# Mutating a minibinder against anaphase-promoting complex subunit 10

The target is anaphase-promoting complex subunit 10.

Target sequence: MTTPNKTPPGADPKQLERTATVREIGSQAVWSLSSCKPGFGVDQLRDDNLETYWQSDGSQPHLVNIQFRRKTTVKTLCIYADYKSDESYTPSKISVRVGNNFHNLQEIRQLELVEPSGWIHVPLTDNHKKPTRTFMIQIAVLANHQNGRDTHMRQIKIYTPVEESSIGKFPRCTTIDFMMYRSIR

Starting binder: SREAIEREIRFLKRLVAIYRRMVAESKGNEKMSFEEERISVRATRDQLRYMIRNLEAQIRRLERKLRQ

Predicted complex (target, then binder):
Amino acid sequence: MTTPNKTPPGADPKQLERTATVREIGSQAVWSLSSCKPGFGVDQLRDDNLETYWQSDGSQPHLVNIQFRRKTTVKTLCIYADYKSDESYTPSKISVRVGNNFHNLQEIRQLELVEPSGWIHVPLTDNHKKPTRTFMIQIAVLANHQNGRDTHMRQIKIYTPVEESSIGKFPRCTTIDFMMYRSIR
Amino acid sequence: SREAIEREIRFLKRLVAIYRRMVAESKGNEKMSFEEERISVRATRDQLRYMIRNLEAQIRRLERKLRQ
């Protein structure tokens, strides 16, 4: 009988990419980390290599900042974390924030991870189940397992929905952003 | 708080300094990675140029808040 306490792994995001319903868009953003040990930085989050990792080198919260040039539709964030490999460096509490800039971020998800063992799929949908439009995503590691100070993550991917052919669609206003920021009108 | 705003300004200024060095060292619009003073950054030259202007505007806004 499995215990309900552990965070189960999600599917490999490559499976999601094969459906052609989403596109990984992290390359469209400027990435910055609040701290890292030399050689254990943003390249280790983006290299498609689960043997490498970002290691923070500073105080909590540890931040991954992802900034787009334009307001961008984001649907799913995928993070790879593995308690067996990383023990006290494994995140246990993560806050995901979105907004226009560093001082206007709002939390859209808070995750508690219990001995995770792979990919974690984080929906970035609003209260109406629609993908979020944002200039910026911030991932904040608030706590680690075993009360560890510094953190590891091994990969991060960000997905936008692939739009269907424009032949079958009306021109539309971008009400998703309007609803996210004001919730009415 | 005032202290949180001052920390944010210092962090953003460090990012701008790093971004300016990355732009100066760039040889096209290829993806670059850079680490300095424990900060790690990955971007293209065009992304950095845009973001420098954006961050400088944010810094000016925060500095005005400190004067109030």

All structures and binding effects here are computed predictions, not laboratory measurements.

## Round 1: serine 33 to aspartate, glutamine 47 to lysine

Predicted affinity is sharply down with these binder mutations, so the starting design remains the running best. In the binder's first strand, Ser33 hydrogen-bonds to target Asp43, whereas aspartate brings a like charge that probably repels it. In the second helix, Lys47 loses glutamine's hydrogen bonds to the backbone of target Ser27 and Gln28.

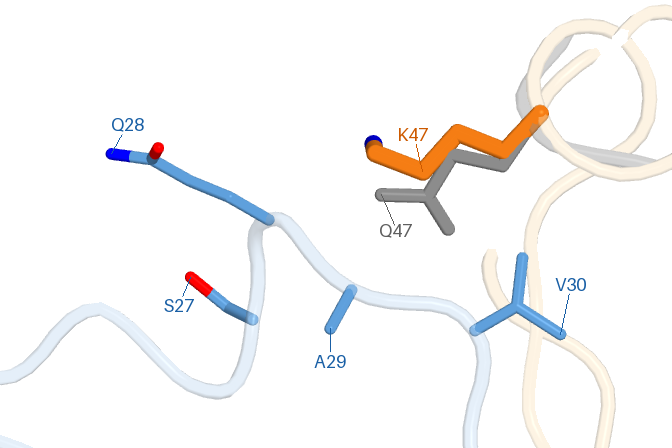
Glutamine 47 to lysine near target Ser27, Gln28 and Val30, with the old side chain gray, the new one orange and the target blue. Throughout, dashed lines are the polar contacts of just the one model drawn; the description keeps to bonds found in a majority of the models.

## Round 2: glutamine 58 to glutamate, arginine 61 to glutamate

If you make these second-helix mutations, predicted binding goes up, and both enter the running best. Glu58 keeps glutamine's contacts with target Asn101 and Phe102 and adds hydrogen bonds to the backbone and side chain of target His103. Glu61 also hydrogen-bonds to that histidine, which arginine only grazes. Carboxylates accept hydrogen bonds well, which plausibly suits this loop.

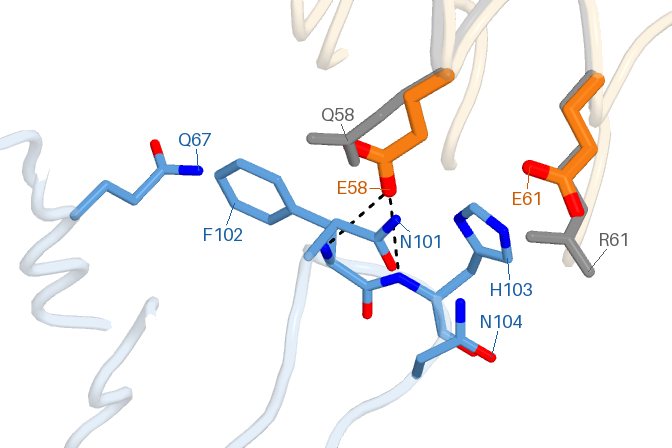
Glutamine 58 and arginine 61 to glutamate, beside target Asn101, Phe102 and His103.

## Round 3: glutamate 35 to isoleucine, tyrosine 50 to valine, leucine 55 to glutamate

The model suggests that this trio severely hinders recognition, and it is dropped. No reliable placement of the binder emerges. In the running best, first-strand Glu35 touches target Cys36, while second-helix Tyr50 and Leu55 meet target Arg69 and Phe102 respectively. Shortening the tyrosine or putting charge against the phenylalanine could each be costly.

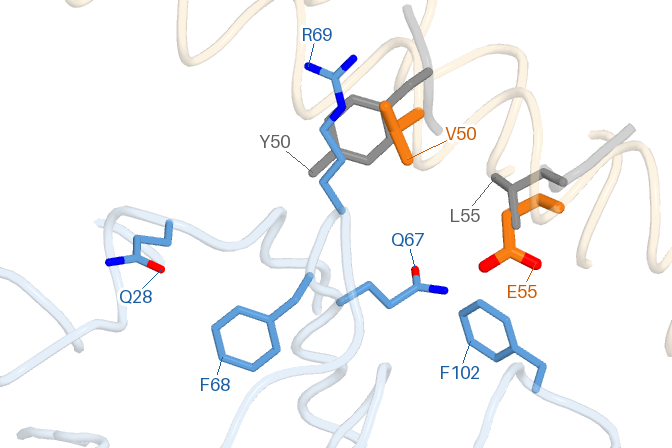
Tyrosine 50 to valine and leucine 55 to glutamate, overlaid on the earlier pose near target Arg69 and Phe102.

## Round 4: arginine 38 to phenylalanine, isoleucine 39 to glutamate

Computed affinity is far down, and neither mutation stays. In the loop between the binder's strands, Phe38 keeps the backbone pairing with target Cys36 but loses arginine's hydrogen bond to the backbone of target Asp57. Removing positive charge near that aspartate may hurt. Second-strand position 39 makes only glancing contact either way, so its role is unclear.

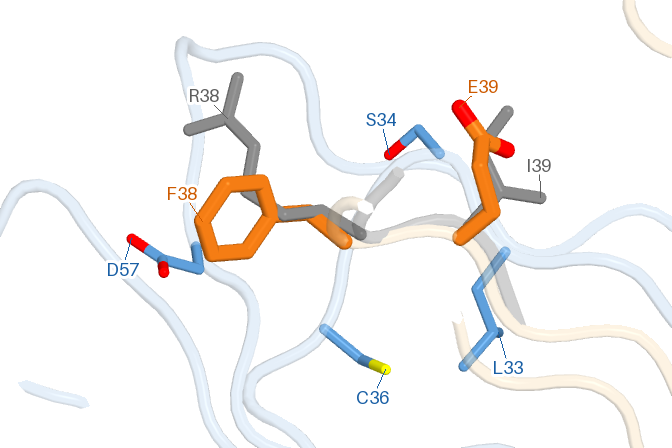
Arginine 38 to phenylalanine and isoleucine 39 to glutamate, near target Leu33, Cys36 and Asp57.

## Round 5: leucine 15 to asparagine, serine 40 to tyrosine, methionine 51 to leucine

Make these mutations and expected binding falls steeply, so they are discarded. The binder docks differently, with Tyr40 against target Ala11, Leu16 and His121. Second-strand Ser40 originally pairs with the backbone of target Leu33 and hydrogen-bonds to that of target Val42, where a ring may not fit. First-helix position 15 also leaves target Phe102, and second-helix position 51 leaves target Val30.

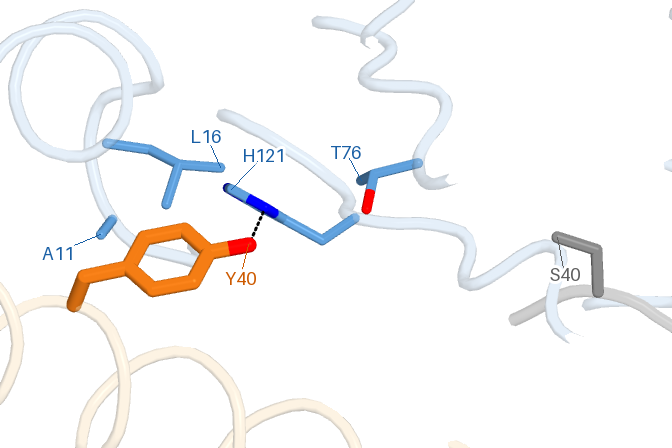
Serine 40 to tyrosine near target Ala11, Leu16 and His121, with the old binder overlaid on the new pose.

## Round 6: isoleucine 39 to valine, glutamate 58 to histidine, glutamate 61 to aspartate

The model indicates much poorer recognition, and the running best stands. His58 merely brushes target Asn101, and Asp61, one carbon shorter than glutamate, makes no lasting contact. Losing both glutamates' hydrogen bonds to target His103 is the likely cause. Binder Leu55 also slips off target Phe102, while Val39 remains peripheral.

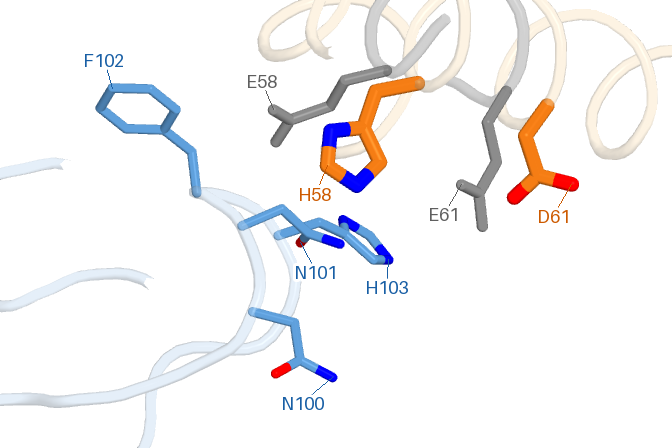
Glutamate 58 to histidine and glutamate 61 to aspartate, beside target Asn101, Phe102 and His103.

## Round 7: tyrosine 19 to glutamate, serine 33 to alanine, serine 40 to alanine

Predicted affinity is heavily down, and the set is rejected. The alanines lack the hydroxyls for bonding to target Asp43 and Val42, and first-helix position 19 loses the ring that covers target Val30. The binder relocates, with Glu19 forming a salt bridge to target Arg109. Small size alone may not suffice at position 40, though no mutation is isolated here.

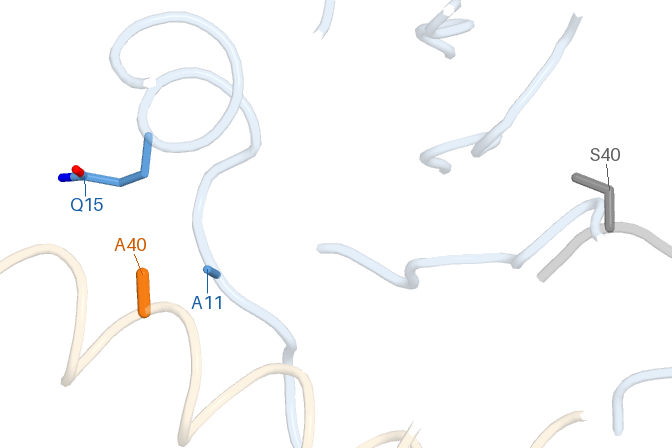
Serine 40 to alanine near target Ala11 and Gln15, with the old binder overlaid on the new pose.

## Round 8: phenylalanine 11 to histidine, tyrosine 19 to lysine, leucine 62 to glycine

With these mutations, modelled binding drops a long way, so none is kept. The binder's position becomes uncertain. In the running best, first-helix Phe11 and Tyr19 rest on target Phe102 and Val30, and second-helix Leu62 on target His103. The replacements probably weaken this nonpolar cover, and glycine may also loosen the helix.

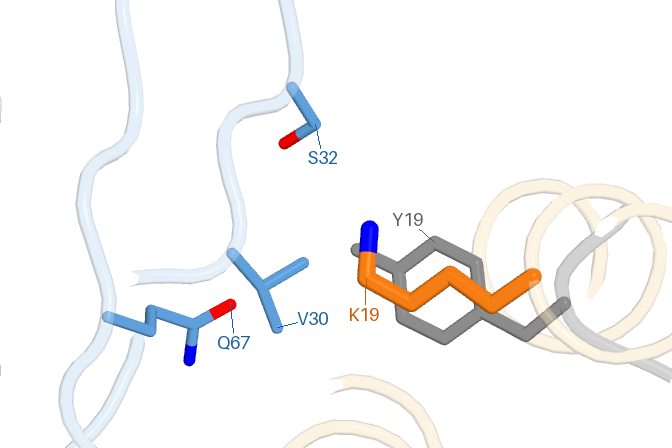
Tyrosine 19 to lysine, overlaid on the earlier pose near target Val30, Ser32 and Gln67.

## Round 9: serine 40 to glutamate, glutamine 47 to serine, glutamate 61 to alanine

The model suggests that recognition suffers greatly, and the variant is set aside. With no dependable complex, explanations are tentative. Glutamate may crowd Ser40's place between target Leu33 and Val42, Ser47 may not reach the backbone of target Ser27 and Gln28, and Ala61's side chain cannot hydrogen-bond to target His103.

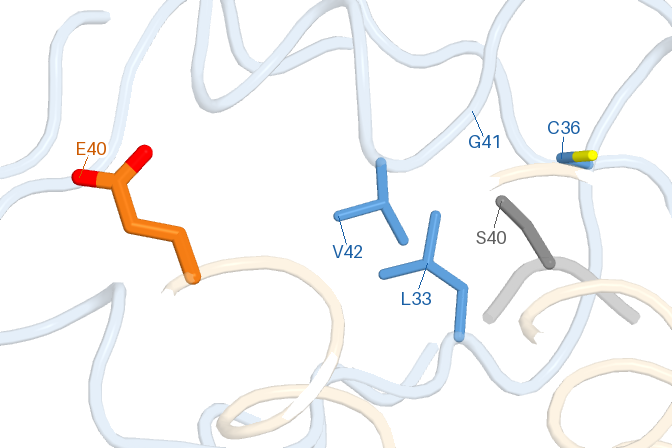
Serine 40 to glutamate, overlaid on the earlier pose near target Leu33, Cys36 and Val42.

## Round 10: lysine 31 to leucine, glutamine 47 to glutamate

Computed affinity is roughly flat, leaving the running best unchanged. Binder loop position 31 loses its hydrogen bond to target Ser27. Glu47 gives up the backbone bonds to target Ser27 and Gln28 and lies against target Arg69. That opposite charge may compensate, or these bonds may simply be dispensable.

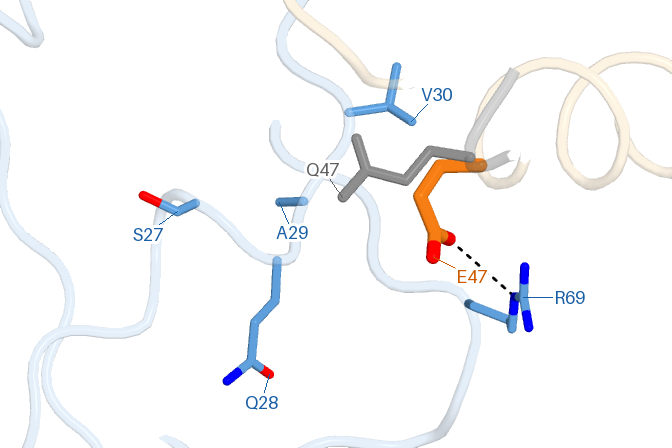
Glutamine 47 to glutamate, among target Ser27, Gln28, Val30 and Arg69.

## Round 11: glutamate 8 to asparagine, phenylalanine 11 to alanine, glutamate 58 to leucine

If you make this set, predicted binding goes down, so it is not retained. The shorter first-helix residues Asn8 and Ala11 both lose target Phe102. Leu58 touches target Asn101 and His103 but cannot form glutamate's hydrogen bonds. A new bond from binder Lys65 to target His103 apparently does not make up the difference.

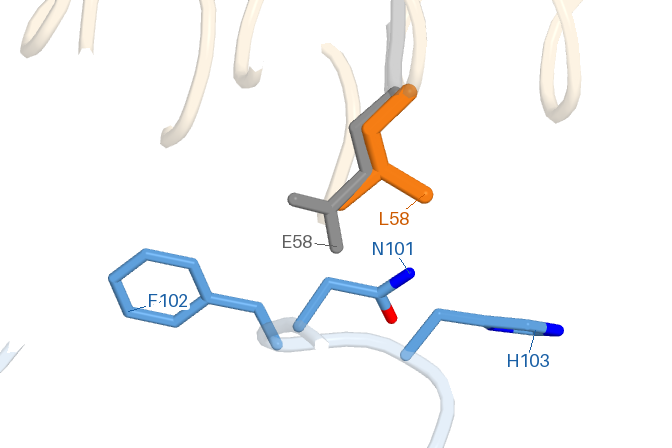
Glutamate 58 to leucine, beside target Asn101, Phe102 and His103.

## Round 12: tyrosine 19 to isoleucine, serine 33 to glutamate, arginine 38 to lysine

The model suggests that these mutations hinder recognition, and they are dropped. Ile19 loses target Val30. Glu33 hydrogen-bonds to the backbone of target Val42 but sets negative charge beside target Asp43, as aspartate does in round 1. These costs seem to outweigh the salt bridge that Lys38 gains with target Asp57.

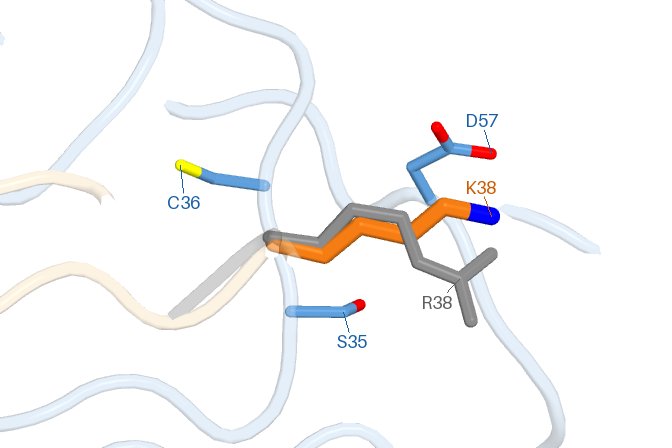
Arginine 38 to lysine, near target Ser35, Cys36 and Asp57.

## Round 13: phenylalanine 11 to leucine, arginine 38 to tyrosine, leucine 62 to valine

Expected affinity is down, and the running best holds. Leu11 no longer contacts target Phe102, hinting that an aromatic partner suits it better. Tyr38 retains its backbone pairing with target Cys36 but loses target Asp57. Val62 still touches target His103, although binder Glu58 loses a hydrogen bond there.

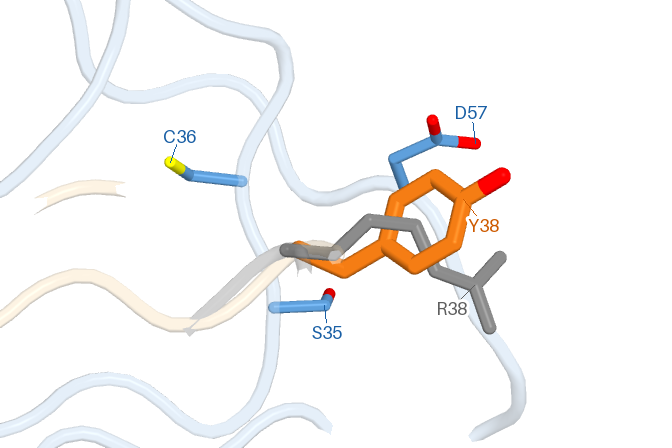
Arginine 38 to tyrosine, near target Ser35, Cys36 and Asp57.

## Round 14: glutamate 8 to leucine, glutamate 35 to isoleucine, arginine 42 to glutamine

Make these mutations and predicted binding rises, so all three join the running best. Leu8 trades a hydrogen bond to target His103's backbone for nonpolar contact with target Phe102 and His103. Ile35 loses a bond to target Gly39 but lies against target Cys36 and Pro38. Second-strand Gln42 keeps its backbone pairing with target Trp31 and replaces the salt bridge to target Asp43 with a hydrogen bond. Added nonpolar packing may explain the gain, and Ile35 now seems an unlikely culprit in round 3.

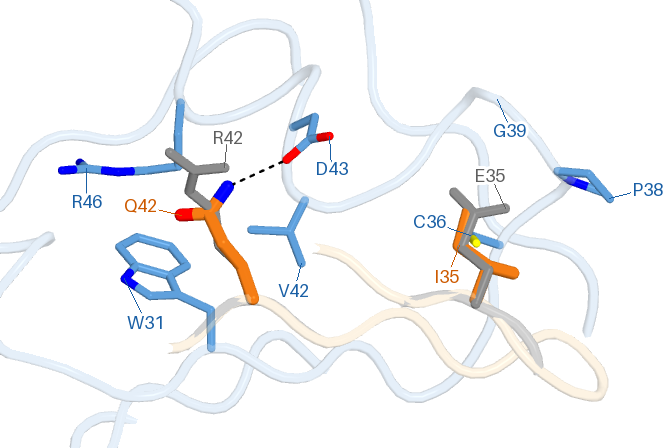
Arginine 42 to glutamine and glutamate 35 to isoleucine, near target Trp31, Cys36, Pro38 and Asp43.

## Round 15: lysine 31 to valine, glutamate 58 to glutamine

The model suggests little effect on recognition, and neither is adopted. Lys31 by now only skims target Ser27, so valine forfeits little. Gln58 keeps the hydrogen bond to target Phe102's backbone but loses those to target His103. Negative charge at 58 therefore seems optional, at least with binder Glu61 present.

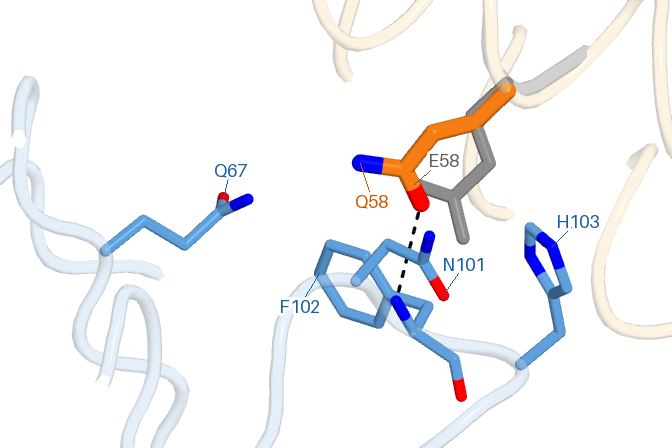
Glutamate 58 to glutamine, beside target Asn101, Phe102 and His103.

## Round 16: isoleucine 35 to valine, leucine 55 to methionine

Predicted affinity is about level, so the running best stays. Val35 keeps target Cys36 but loses target Pro38, and Met55 takes over leucine's contact with target Phe102. Both swaps preserve nonpolar character, and a new hydrogen bond from binder Tyr19 to target Gln67 may offset small losses.

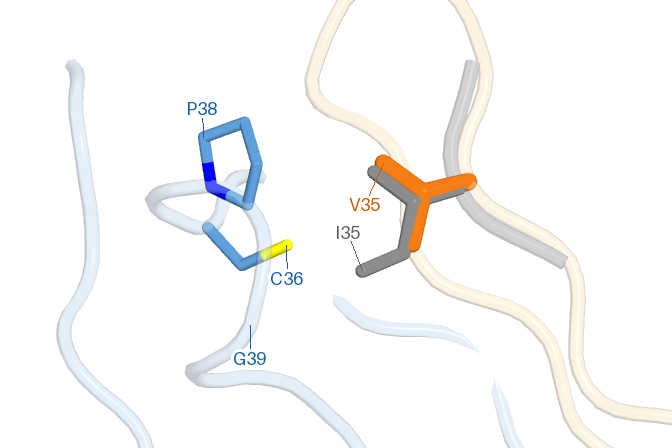
Isoleucine 35 to valine, near target Cys36, Pro38 and Gly39.

## Round 17: isoleucine 39 to phenylalanine, glutamine 42 to leucine, alanine 43 to leucine

If you make these second-strand mutations, computed binding plunges, and they are rejected. Phe39 reaches target Ser32, and Leu43 extends beyond target Val30 to Arg69. However, Leu42 loses both target Trp31 and Asp43, and binder Arg38 and Ser40 come off target Cys36. The added bulk may pry the paired strands apart.

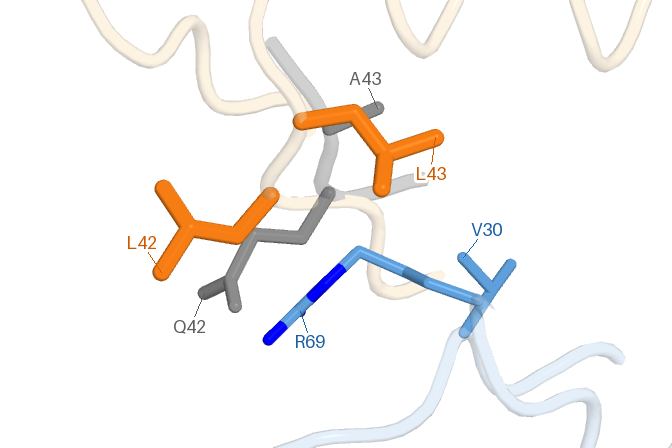
Glutamine 42 and alanine 43 to leucine near target Val30 and Arg69, with the old binder overlaid on the new pose.

## The final design

The best design comes from round 14 and carries Leu8, Ile35, Gln42, Glu58 and Glu61. It is predicted to bind far better than the starting design, with a confidently modelled interface.

Final binder: SREAIERLIRFLKRLVAIYRRMVAESKGNEKMSFIEERISVQATRDQLRYMIRNLEAEIRELERKLRQ

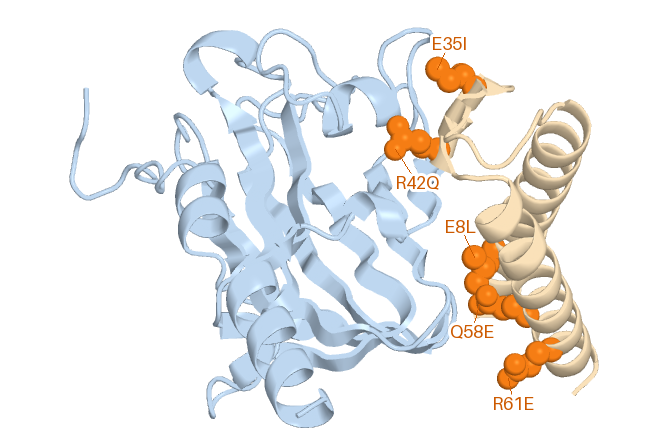
The final complex, with the target pale blue, the binder pale orange and mutated side chains as orange spheres.

## What the target wants

Every round combines mutations, so single-position preferences are inferences. Around target Phe102 and His103, the predictions favor nonpolar binder residues at 8, 12, 15, 55 and 62, phenylalanine at 11, glutamate or glutamine at 58, and glutamate at 61.

Along target Trp31 to Cys36, they favor backbone pairing through binder positions 38, 40 and 42, with a basic residue at 38, serine at 40 and a branched nonpolar residue at 35. Binder Ser33 and Gln42 suit target Asp43 as hydrogen-bond donors. Binder Tyr19, Ala43 and Met51 cover target Val30, and Tyr50 meets target Arg69, while position 31 appears tolerant.

The predictions argue against negative charge at 33, aromatics at 38, replacing Ser40, crowding the second strand, and stripping away the nonpolar cover of target Val30 and Phe102.